# Substitutions in an antibody Fv designed against NirD

Target, the nitrite reductase small subunit NirD: MWQKVATISEIEEGQAKPVDAGGKPVALFKVEGQFYALDNTCPHRGGPLGEGYLKGTEVTCPWHAWTFDVKTGACQGIPGVKQATFPVKIEGDDVLVDV

Starting Fv, numbered sequentially along each chain: VH: QVQLQQSGADLVRPGASVKLSCTASGFEVTEDVLHWVKQRPEQGLEWIGRIYASLKRVKYAPKFQDKATLTADTSSNTAYLQLSSLTSEDTAVYYCGRTPDPLSWGQGTTLTVSS VL: DIVMTQSQKLMSTSVGDRVSITCKASQIVFNYVAWYQQKPGQSPKPLIYLTTKRFTGVPDRFTGSGSGTDFTLTINNVQSDDLADYFCLQIFKYPLTFGAGTKLELK

Modelled complex:
């Protein structure tokens, strides 16, 4: 189900931001003009990935520094660990996430 | 086995600067994120900021933006909190830690700022 | 900033009792709440993360509950060793913010 989570102006290039997608916490990222979304809750101990450090396509969790590819959800250096991803689309000025 | 050892108590004069240390054992600071917290009896616990030691990236609470500087030295496995332009409001116990892990908070450093 | 309010500053109890310590967030923090215990002269010790999950070594008489803005730490069968200050912390958004604490003491 598509949920409006932000307007385009609310997120800048290279920014990670936690957003509310219809009651679900989602981490929203803007990388090279494109938007990506992960489940906000780090699978390790629940750190908020939207408050993580984004460098290129990699976000580092603010608790124990686990790092994830924002496009695929893959955890760097830990095979088999993958964070949930969600589709993102733009309608007018609205950023929508399918949760 | 995981420990954070903080520097000893310090007594400083107003207007000075101080650098508090937090040395990790049982893990590498480069593989983690360290947080700093200030505690005063009447004002409770306040989050100062955090540092990704490997990336040298910091984030501060707004009220500490012009007061605190977080750094790390990976060769000594140590994180630092520098406080500038000290006033009596900076008198507190300062903790470093891996929030919210129970084995990762240091023992605290008492800082006293007194004329 | 998200304000975490612990309306109970001091609670008196007896060994064996059940105590509930409350914490209210000024805005939705989902389940991003942790609870800490602090005894005199010691650093804070985390008890609970993600509202309900206990850290290793925390007795199961400590339970966390709540969601959204309203959170509770419940201590069942209170022991004398549980006499301490208890703080909530929201970890949803920077700056991270703590409640002012609730002191638990014996009657």
């Amino acid at each position: 189900m598509w949920q409006k989570v932000a307007t385009i102006s609310e997120i800048e290039e290279g920014q990670a931001k936690p957003v509310d997608a219809g009651g679900k916490p989602v981490a929203l990222f803007k990388v090279e003009g494109q938007f990506y979304a992960l489940d906000n809750t780090c699978p390790h101990r629940g750190g908020p990935l939207g408050e993580g450090y984004l460098k290129g396509t990699e976000v580092t969790c603010p608790w124990h520094a686990w790092t994830f590819d924002v496009k695929t959800g893959a955890c760097q250096g830990i095979p088999g660990v993958k964070q949930a991803t969600f589709p993102v689309k733009i309608e007018g000025d609205d950023v929508l996430v399918d949760v | 086995q995981v420990q954070l050892q903080q520097s000893g108590a310090d007594l400083v004069r107003p207007g000075a600067s101080v650098k508090l240390s937090c040395t990790a054992s049982g893990f590498e600071v480069t593989e983690d994120v360290l947080h700093w917290v200030k505690q005063r009896p009447e004002q409770g616990l306040e989050w100062i900021g955090r540092i990704y030691a490997s990336l040298k990236r910091v984030k501060y609470a707004p009220k500490f933006q012009d007061k605190a500087t977080l750094t790390a030295d990976t060769s000594s496995n140590t994180a630092y909190l520098q406080l500038s332009s000290l006033t009596s409001e900076d008198t507190a116990v300062y903790y470093c830690g891996r929030t919210p892990d129970p084995l990762s908070w240091g023992q605290g450093t008492t800082l006293t700022v007194s004329s | 900033d998200i304000v975490m309010t612990q309306s109970q500053k001091l609670m008196s109890t007896s060994v064996g009792d059940r105590v509930s310590i409350t914490c209210k967030a000024s805005q939705i923090v989902f389940n991003y709440v942790a609870w800490y215990q602090q005894k005199p002269g010691q650093s804070p010790k985390p008890l609970i993360y993600l509202t309900t999950k206990r850290f290793t070594g925390v007795p199961d008489r400590f339970t966390g509950s709540g969601s959204g803005t309203d959170f509770t730490l419940t201590i069942n069968n209170v022991q004398s060793d549980d006499l301490a200050d208890y703080f909530c912390l929201q970890i949803f958004k920077y700056p991270l913010t703590f409640g002012a604490g609730t002191k638990l003491e014996l009657k």

All structures and binding outcomes described here were predicted by computation, not measured.

1. The heavy E31S + heavy T99I + heavy D101Y mutant was built from the starting design, the first baseline, and was predicted to be much the weaker binder. The original residues had only grazed the target: heavy E31 at target H64 and A65, heavy T99 at target W63, and heavy D101 at target H64. The mutant could not be placed reliably on NirD, leaving no new contacts to inspect. It had lost negative charge and gained bulk, but neither change could be singled out as the cause. The baseline was kept.

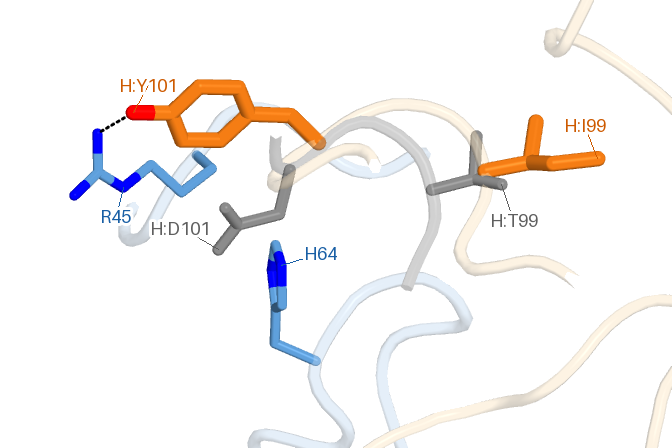
Heavy D101Y and heavy T99I are shown with target R45 and H64, with old side chains in gray, new ones in orange and target residues in blue. These views use one predicted model apiece and draw its polar contacts as dashes; the text follows the consensus of the predictions, so the two can differ.

2. The effect of heavy R57A on predicted affinity was negligible. This CDR-H2 arginine had both hydrogen-bonded to target Y53 and packed against it, whereas alanine kept only the packing. The hydrogen bond was apparently worth little in this design, as can happen when water is an equally good partner for the groups involved. The substitution was not adopted.

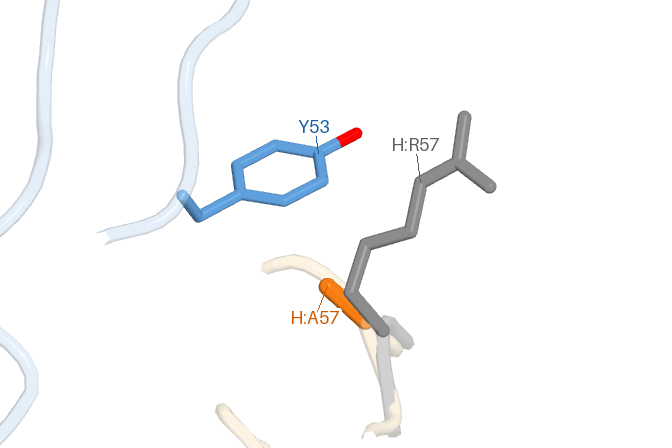
Heavy R57A is shown with target Y53.

3. When introduced together, heavy E31D + heavy P100D + light Y32W improved predicted binding. In CDR-L1, light Y32 had packed against target P25 and P48 and hydrogen-bonded to target N40 and T41. Tryptophan traded those bonds for one to the target G46 backbone and spread its larger ring across target P25, N40, T41 and P48. In CDR-H3, heavy D100 kept the proline's contact with target W63 and added packing and a hydrogen bond to target H64, a natural partner for a carboxylate. Heavy D31 remained peripheral. Elsewhere, light L50 reached target W63, while heavy D32 stopped packing against target H64. The broader ring and the new polar contact were both plausible contributors, though their shares could not be separated. This mutant became the baseline.

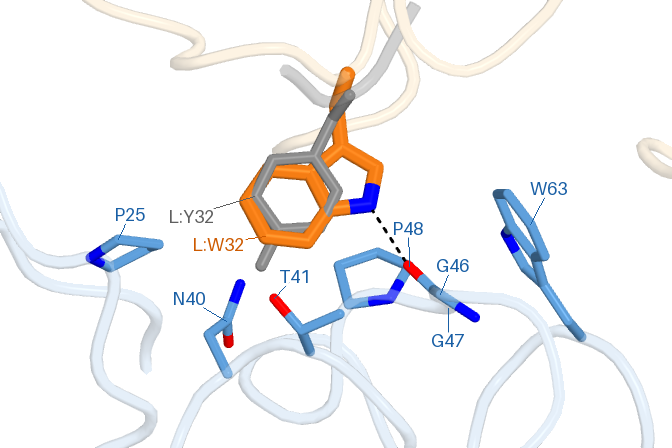
Light Y32W is shown with target P25, N40, T41, G46, G47, P48 and W63.

4. The consequence of light K93T was essentially preserved binding in the model. The CDR-L3 lysine had made only glancing contact with target P18 and E51. Threonine packed against target E51 and hydrogen-bonded to it, and heavy T99 gained a bond to the target W63 backbone. Extra hydrogen bonds thus brought no clear predicted benefit, perhaps because a positive charge near the glutamate was given up in exchange. Light K93 stayed.

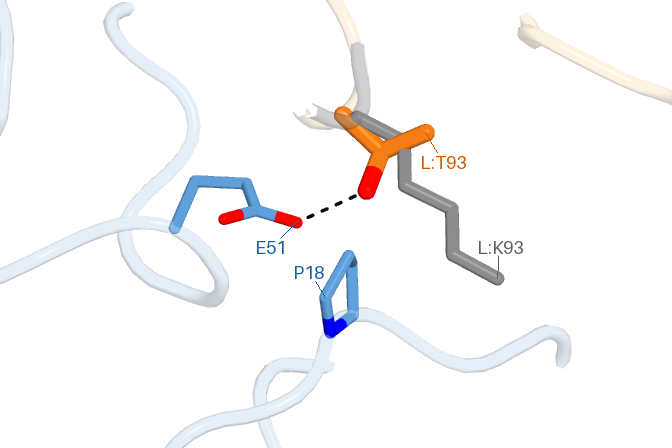
Light K93T is shown with target P18 and E51.

5. The heavy R50M mutant, built from the same baseline, was predicted to be the weaker binder. The CDR-H2 arginine had just brushed target E51, and methionine brushed target P62 instead. Light K93 gained packing against target E51, but heavy Y52 lost its packing against target C61 and its hydrogen bonds to the target T60 and C61 backbone. Since charges attract even without close contact, removing a positive one near target E51 may have been costly. The arginine was retained.

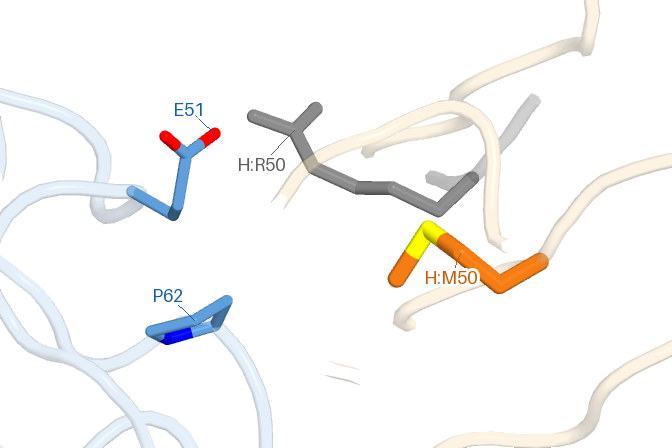
Heavy R50M is shown with target E51 and P62.

6. The predicted effect of heavy V33M on affinity was strongly detrimental. The CDR-H1 valine had sat against target P62 and W63, and with methionine no dependable complex emerged. Both residues are hydrophobic, so shape was the likelier problem: a long side chain may not have fitted where a short, branched one lay close to the target loop. The baseline was unchanged.

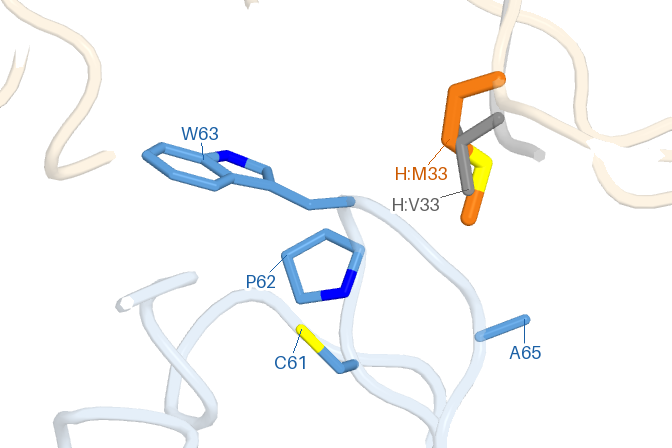
Heavy V33M is shown with target C61, P62, W63 and A65.

7. Introducing heavy T99I + light W32Y + light I91L impaired predicted binding. Heavy I99 packed against target W63, which threonine had hardly reached, and light L91 touched that tryptophan as isoleucine had. Light Y32 recovered hydrogen bonds to target N40 and T41 but gave up the indole's packing on target T41 and its bond to the target G46 backbone. The salt bridge from heavy D101 to target R45 also disappeared, as did the contact between light L50 and target W63. The result was consistent with a preference for tryptophan at light 32, without isolating it. None of these substitutions was kept.

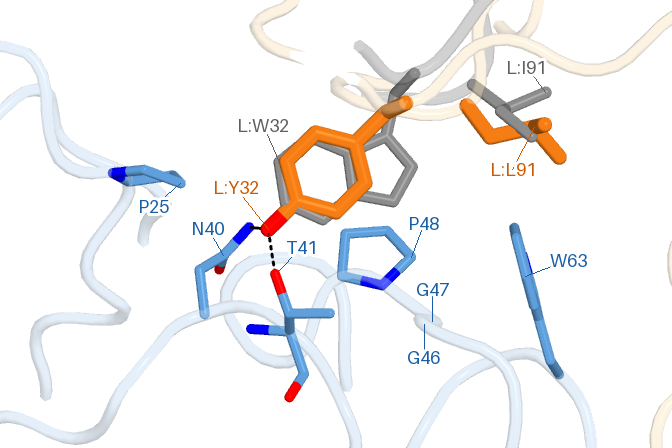
Light W32Y and light I91L are shown with target P25, N40, T41, G46, G47, P48 and W63.

8. The consequence of light F30H + light F92R was greatly weakened binding in the prediction. In CDR-L1, light F30 had lain across target D20, G23, K24 and P25, while light F92 in CDR-L3 had packed against target P18. The mutant had no trustworthy binding orientation. Phenyl rings suit proline rings and the backbone exposed around a glycine, so exchanging both for polar side chains probably removed useful nonpolar packing, though either substitution might have dominated. Both phenylalanines stayed.

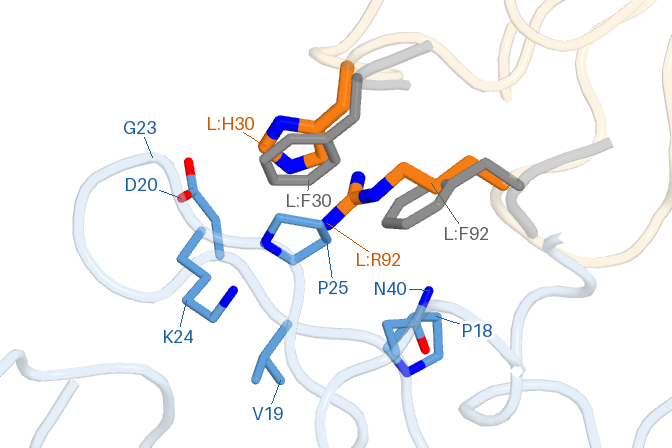
Light F30H and light F92R, laid onto the baseline's pose, are shown with target P18, V19, D20, G23, K24, P25 and N40.

9. The light F30L mutant was built from the baseline and was expected to bind far more weakly. The phenylalanine's packing along target D20, G23, K24 and P25 gave way to a complex too uncertain to interpret. This substitution stood alone and kept the position nonpolar, so hydrophobicity appeared insufficient. The patch probably needed the reach and flat face of the phenyl ring, which was retained.

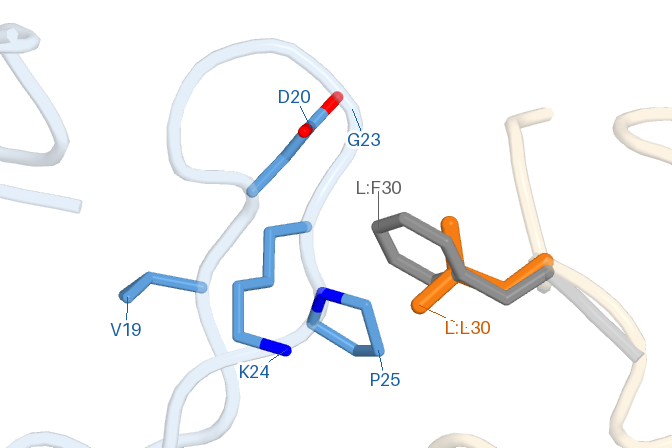
Light F30L, laid onto the baseline's pose, is shown with target V19, D20, G23, K24 and P25.

10. The effect of light I91T + light L96A on computed affinity was strongly beneficial. Both CDR-L3 side chains became smaller. Light I91 had packed against target W63, whereas threonine only skimmed target P48, E51 and W63, and light 96 made no persistent target contact before or after. The new interactions arose on the other chain: heavy V33 packed against target A65, heavy H35 hydrogen-bonded to the target P62 backbone, and heavy R50 bonded to the target E51 backbone. Trimming CDR-L3 may have let the Fv settle differently against NirD. Heavy Y52 lost the same contacts as in mutant 5, suggesting that they were dispensable. The pair entered the baseline together, with neither tested alone.

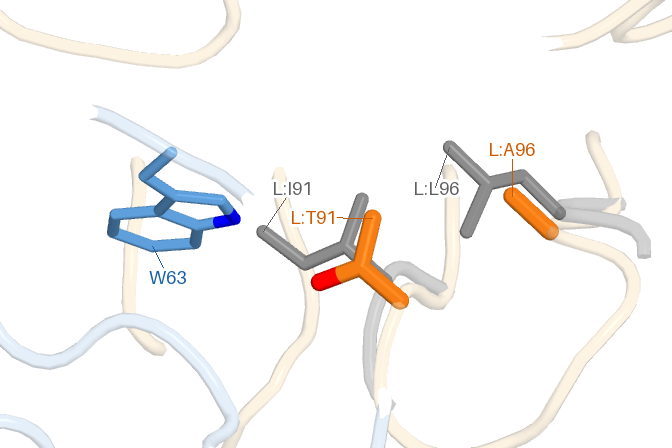
Light I91T and light L96A are shown with target W63.

11. When introduced into this baseline, heavy V33T improved predicted binding. Valine had packed against target P62, W63 and A65 and made a backbone-to-backbone hydrogen bond with target W63. Threonine instead hydrogen-bonded to target Y53 and the target P62 backbone. Heavy R50 gained a salt bridge to target E51 and packing against target Y53, and heavy R57 bonded to the target L54 backbone, while heavy H35, R50 and Y52 lost interactions with target P62. Unlike methionine, threonine keeps valine's compact shape, and its hydroxyl seemed to suit the polar groups within reach. The substitution was carried forward.

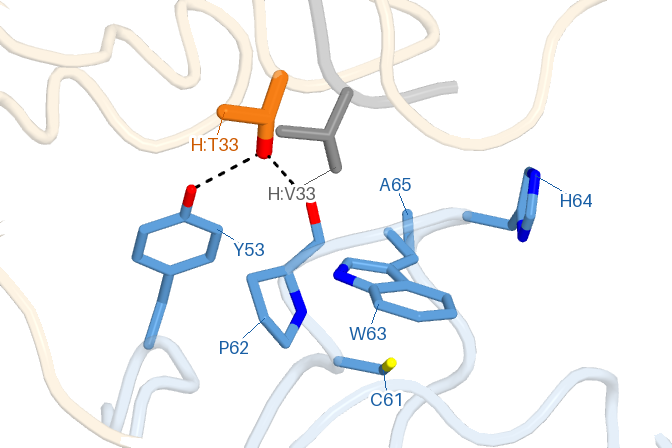
Heavy V33T is shown with target Y53, C61, P62, W63, H64 and A65.

12. The consequence of light F30I was sharply weakened predicted binding. Phenylalanine had still covered target D20, G23, K24 and P25, but the isoleucine mutant found no convincing placement. As with leucine, a branched aliphatic side chain seemed unable to stand in for the flat ring, even after the gains elsewhere. Light F30 remained in the baseline.

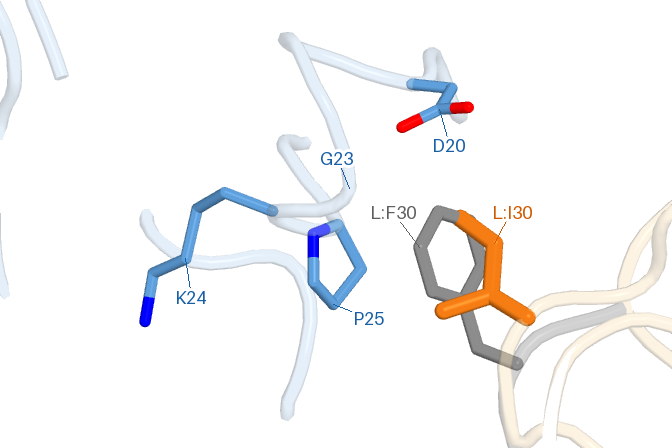
Light F30I is shown with target D20, G23, K24 and P25.

13. The heavy Y52F + heavy T99L + light W32Y mutant was modelled as a much weaker binder than the baseline. Heavy F52 packed against target Y53, T60 and A65 just as tyrosine had, but heavy L99 lost the threonine's contact with target W63. Light Y32 again bonded to target N40 and T41, while losing the indole's contact with target W63 and its bond to the target G46 backbone. Heavy R50 exchanged its salt bridge with target E51 for a hydrogen bond to target Y53, and light K93 and Y94 stopped packing against target P18 and E51, respectively. New packing by heavy D32 and L55 apparently did not compensate. Like mutant 7, this one combined light W32Y with a hydrophobic residue at heavy 99, so their effects remained entangled. It was discarded.

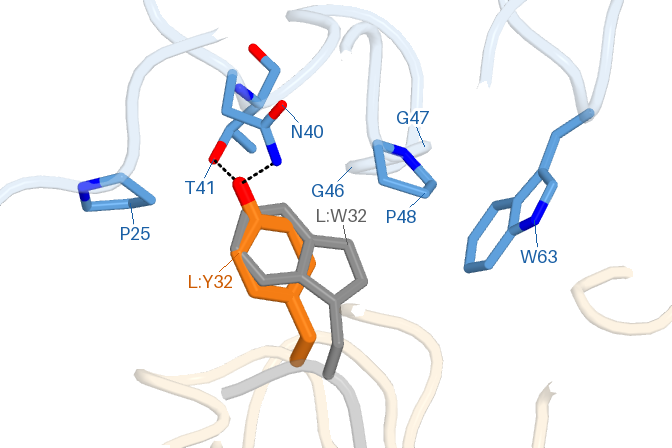
Light W32Y is shown with target P25, N40, T41, G46, G47, P48 and W63.

14. The expected effect of heavy D32F + heavy T33L + light F30L on affinity was severely detrimental, and no reliable complex was obtained. Heavy D32 had made only marginal contact with target W63 and H64. Leucine at heavy 33, however, removed the hydroxyl that bonded to target Y53 and the target P62 backbone, and added bulk where methionine had fared poorly. Light F30L removed the ring from the target D20–P25 patch and had already caused a large predicted loss alone, so little could be learned about heavy D32F. The baseline stood.

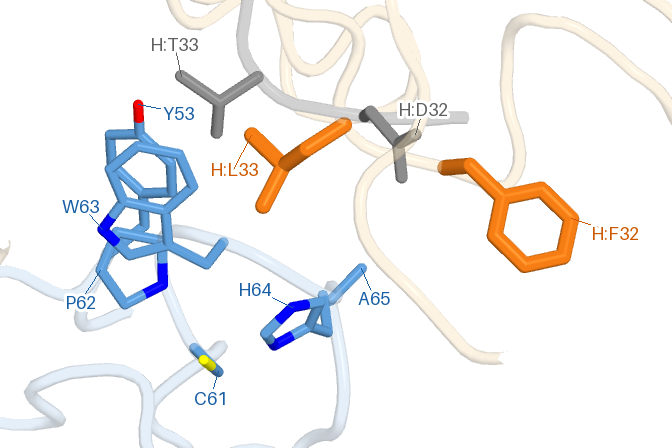
Heavy T33L and heavy D32F are shown with target Y53, C61, P62, W63, H64 and A65.

15. When introduced alone, heavy D32Y improved predicted binding. Aspartate and tyrosine both touched target W63 and H64 only lightly, so the contacts did not explain the gain. An effect on CDR-H1 conformation or local charge was possible but unproven. This mutant became the baseline.

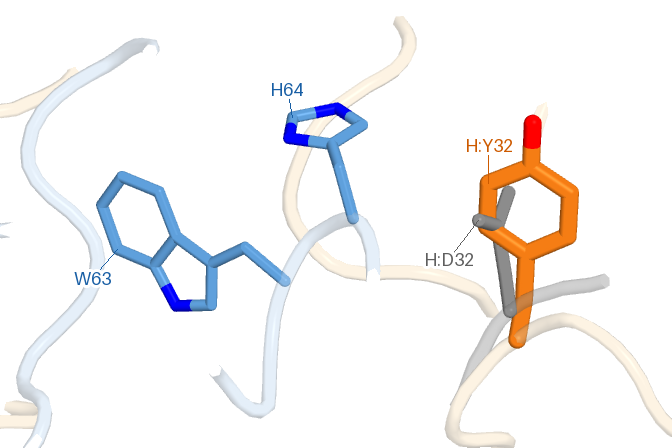
Heavy D32Y is shown with target W63 and H64.

Mutant 15 was the best design overall, with a confidently modelled interface and far stronger predicted binding than the start. It carried heavy E31D + D32Y + V33T + P100D and light Y32W + I91T + L96A.

Final Fv: VH: QVQLQQSGADLVRPGASVKLSCTASGFEVTDYTLHWVKQRPEQGLEWIGRIYASLKRVKYAPKFQDKATLTADTSSNTAYLQLSSLTSEDTAVYYCGRTDDPLSWGQGTTLTVSS VL: DIVMTQSQKLMSTSVGDRVSITCKASQIVFNWVAWYQQKPGQSPKPLIYLTTKRFTGVPDRFTGSGSGTDFTLTINNVQSDDLADYFCLQTFKYPATFGAGTKLELK

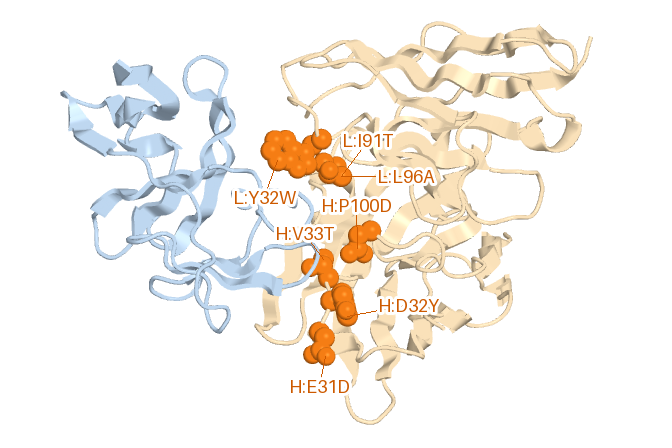
The final complex is shown with NirD in pale blue, the Fv in pale orange and the side chains that differ from the start as orange spheres.

On the light chain, the predictions favored broad aromatic faces. The firmest case was phenylalanine at light 30, lying across target D20, G23, K24 and P25, where leucine and isoleucine were each very costly. Tryptophan at light 32 covered target P25, N40, T41, P48 and W63 and bonded to the target G46 backbone, while light F92 covered target P18, although neither position was varied alone. Light Y94 engaged target E51, and the smaller pair of light T91 and A96 was preferred to the bulkier originals.

On the heavy chain, the predictions favored a compact hydroxyl-bearing residue at heavy 33, facing target Y53 and the target P62 backbone, and arginine at heavy 50, which joined heavy K59 in salt-bridging target E51. Heavy Y52 packed against target Y53 and T60, heavy D100 lay against target H64, and tyrosine was preferred to aspartate at heavy 32. Heavy 57 and light 93 were tolerant when tested.

The predictions argued against losing the phenyl ring at light 30, lengthening the side chain at heavy 33 or removing the charge at heavy 50. Tyrosine at light 32 and aliphatic residues at heavy 99 were also disfavored, but only on the evidence of combined substitutions.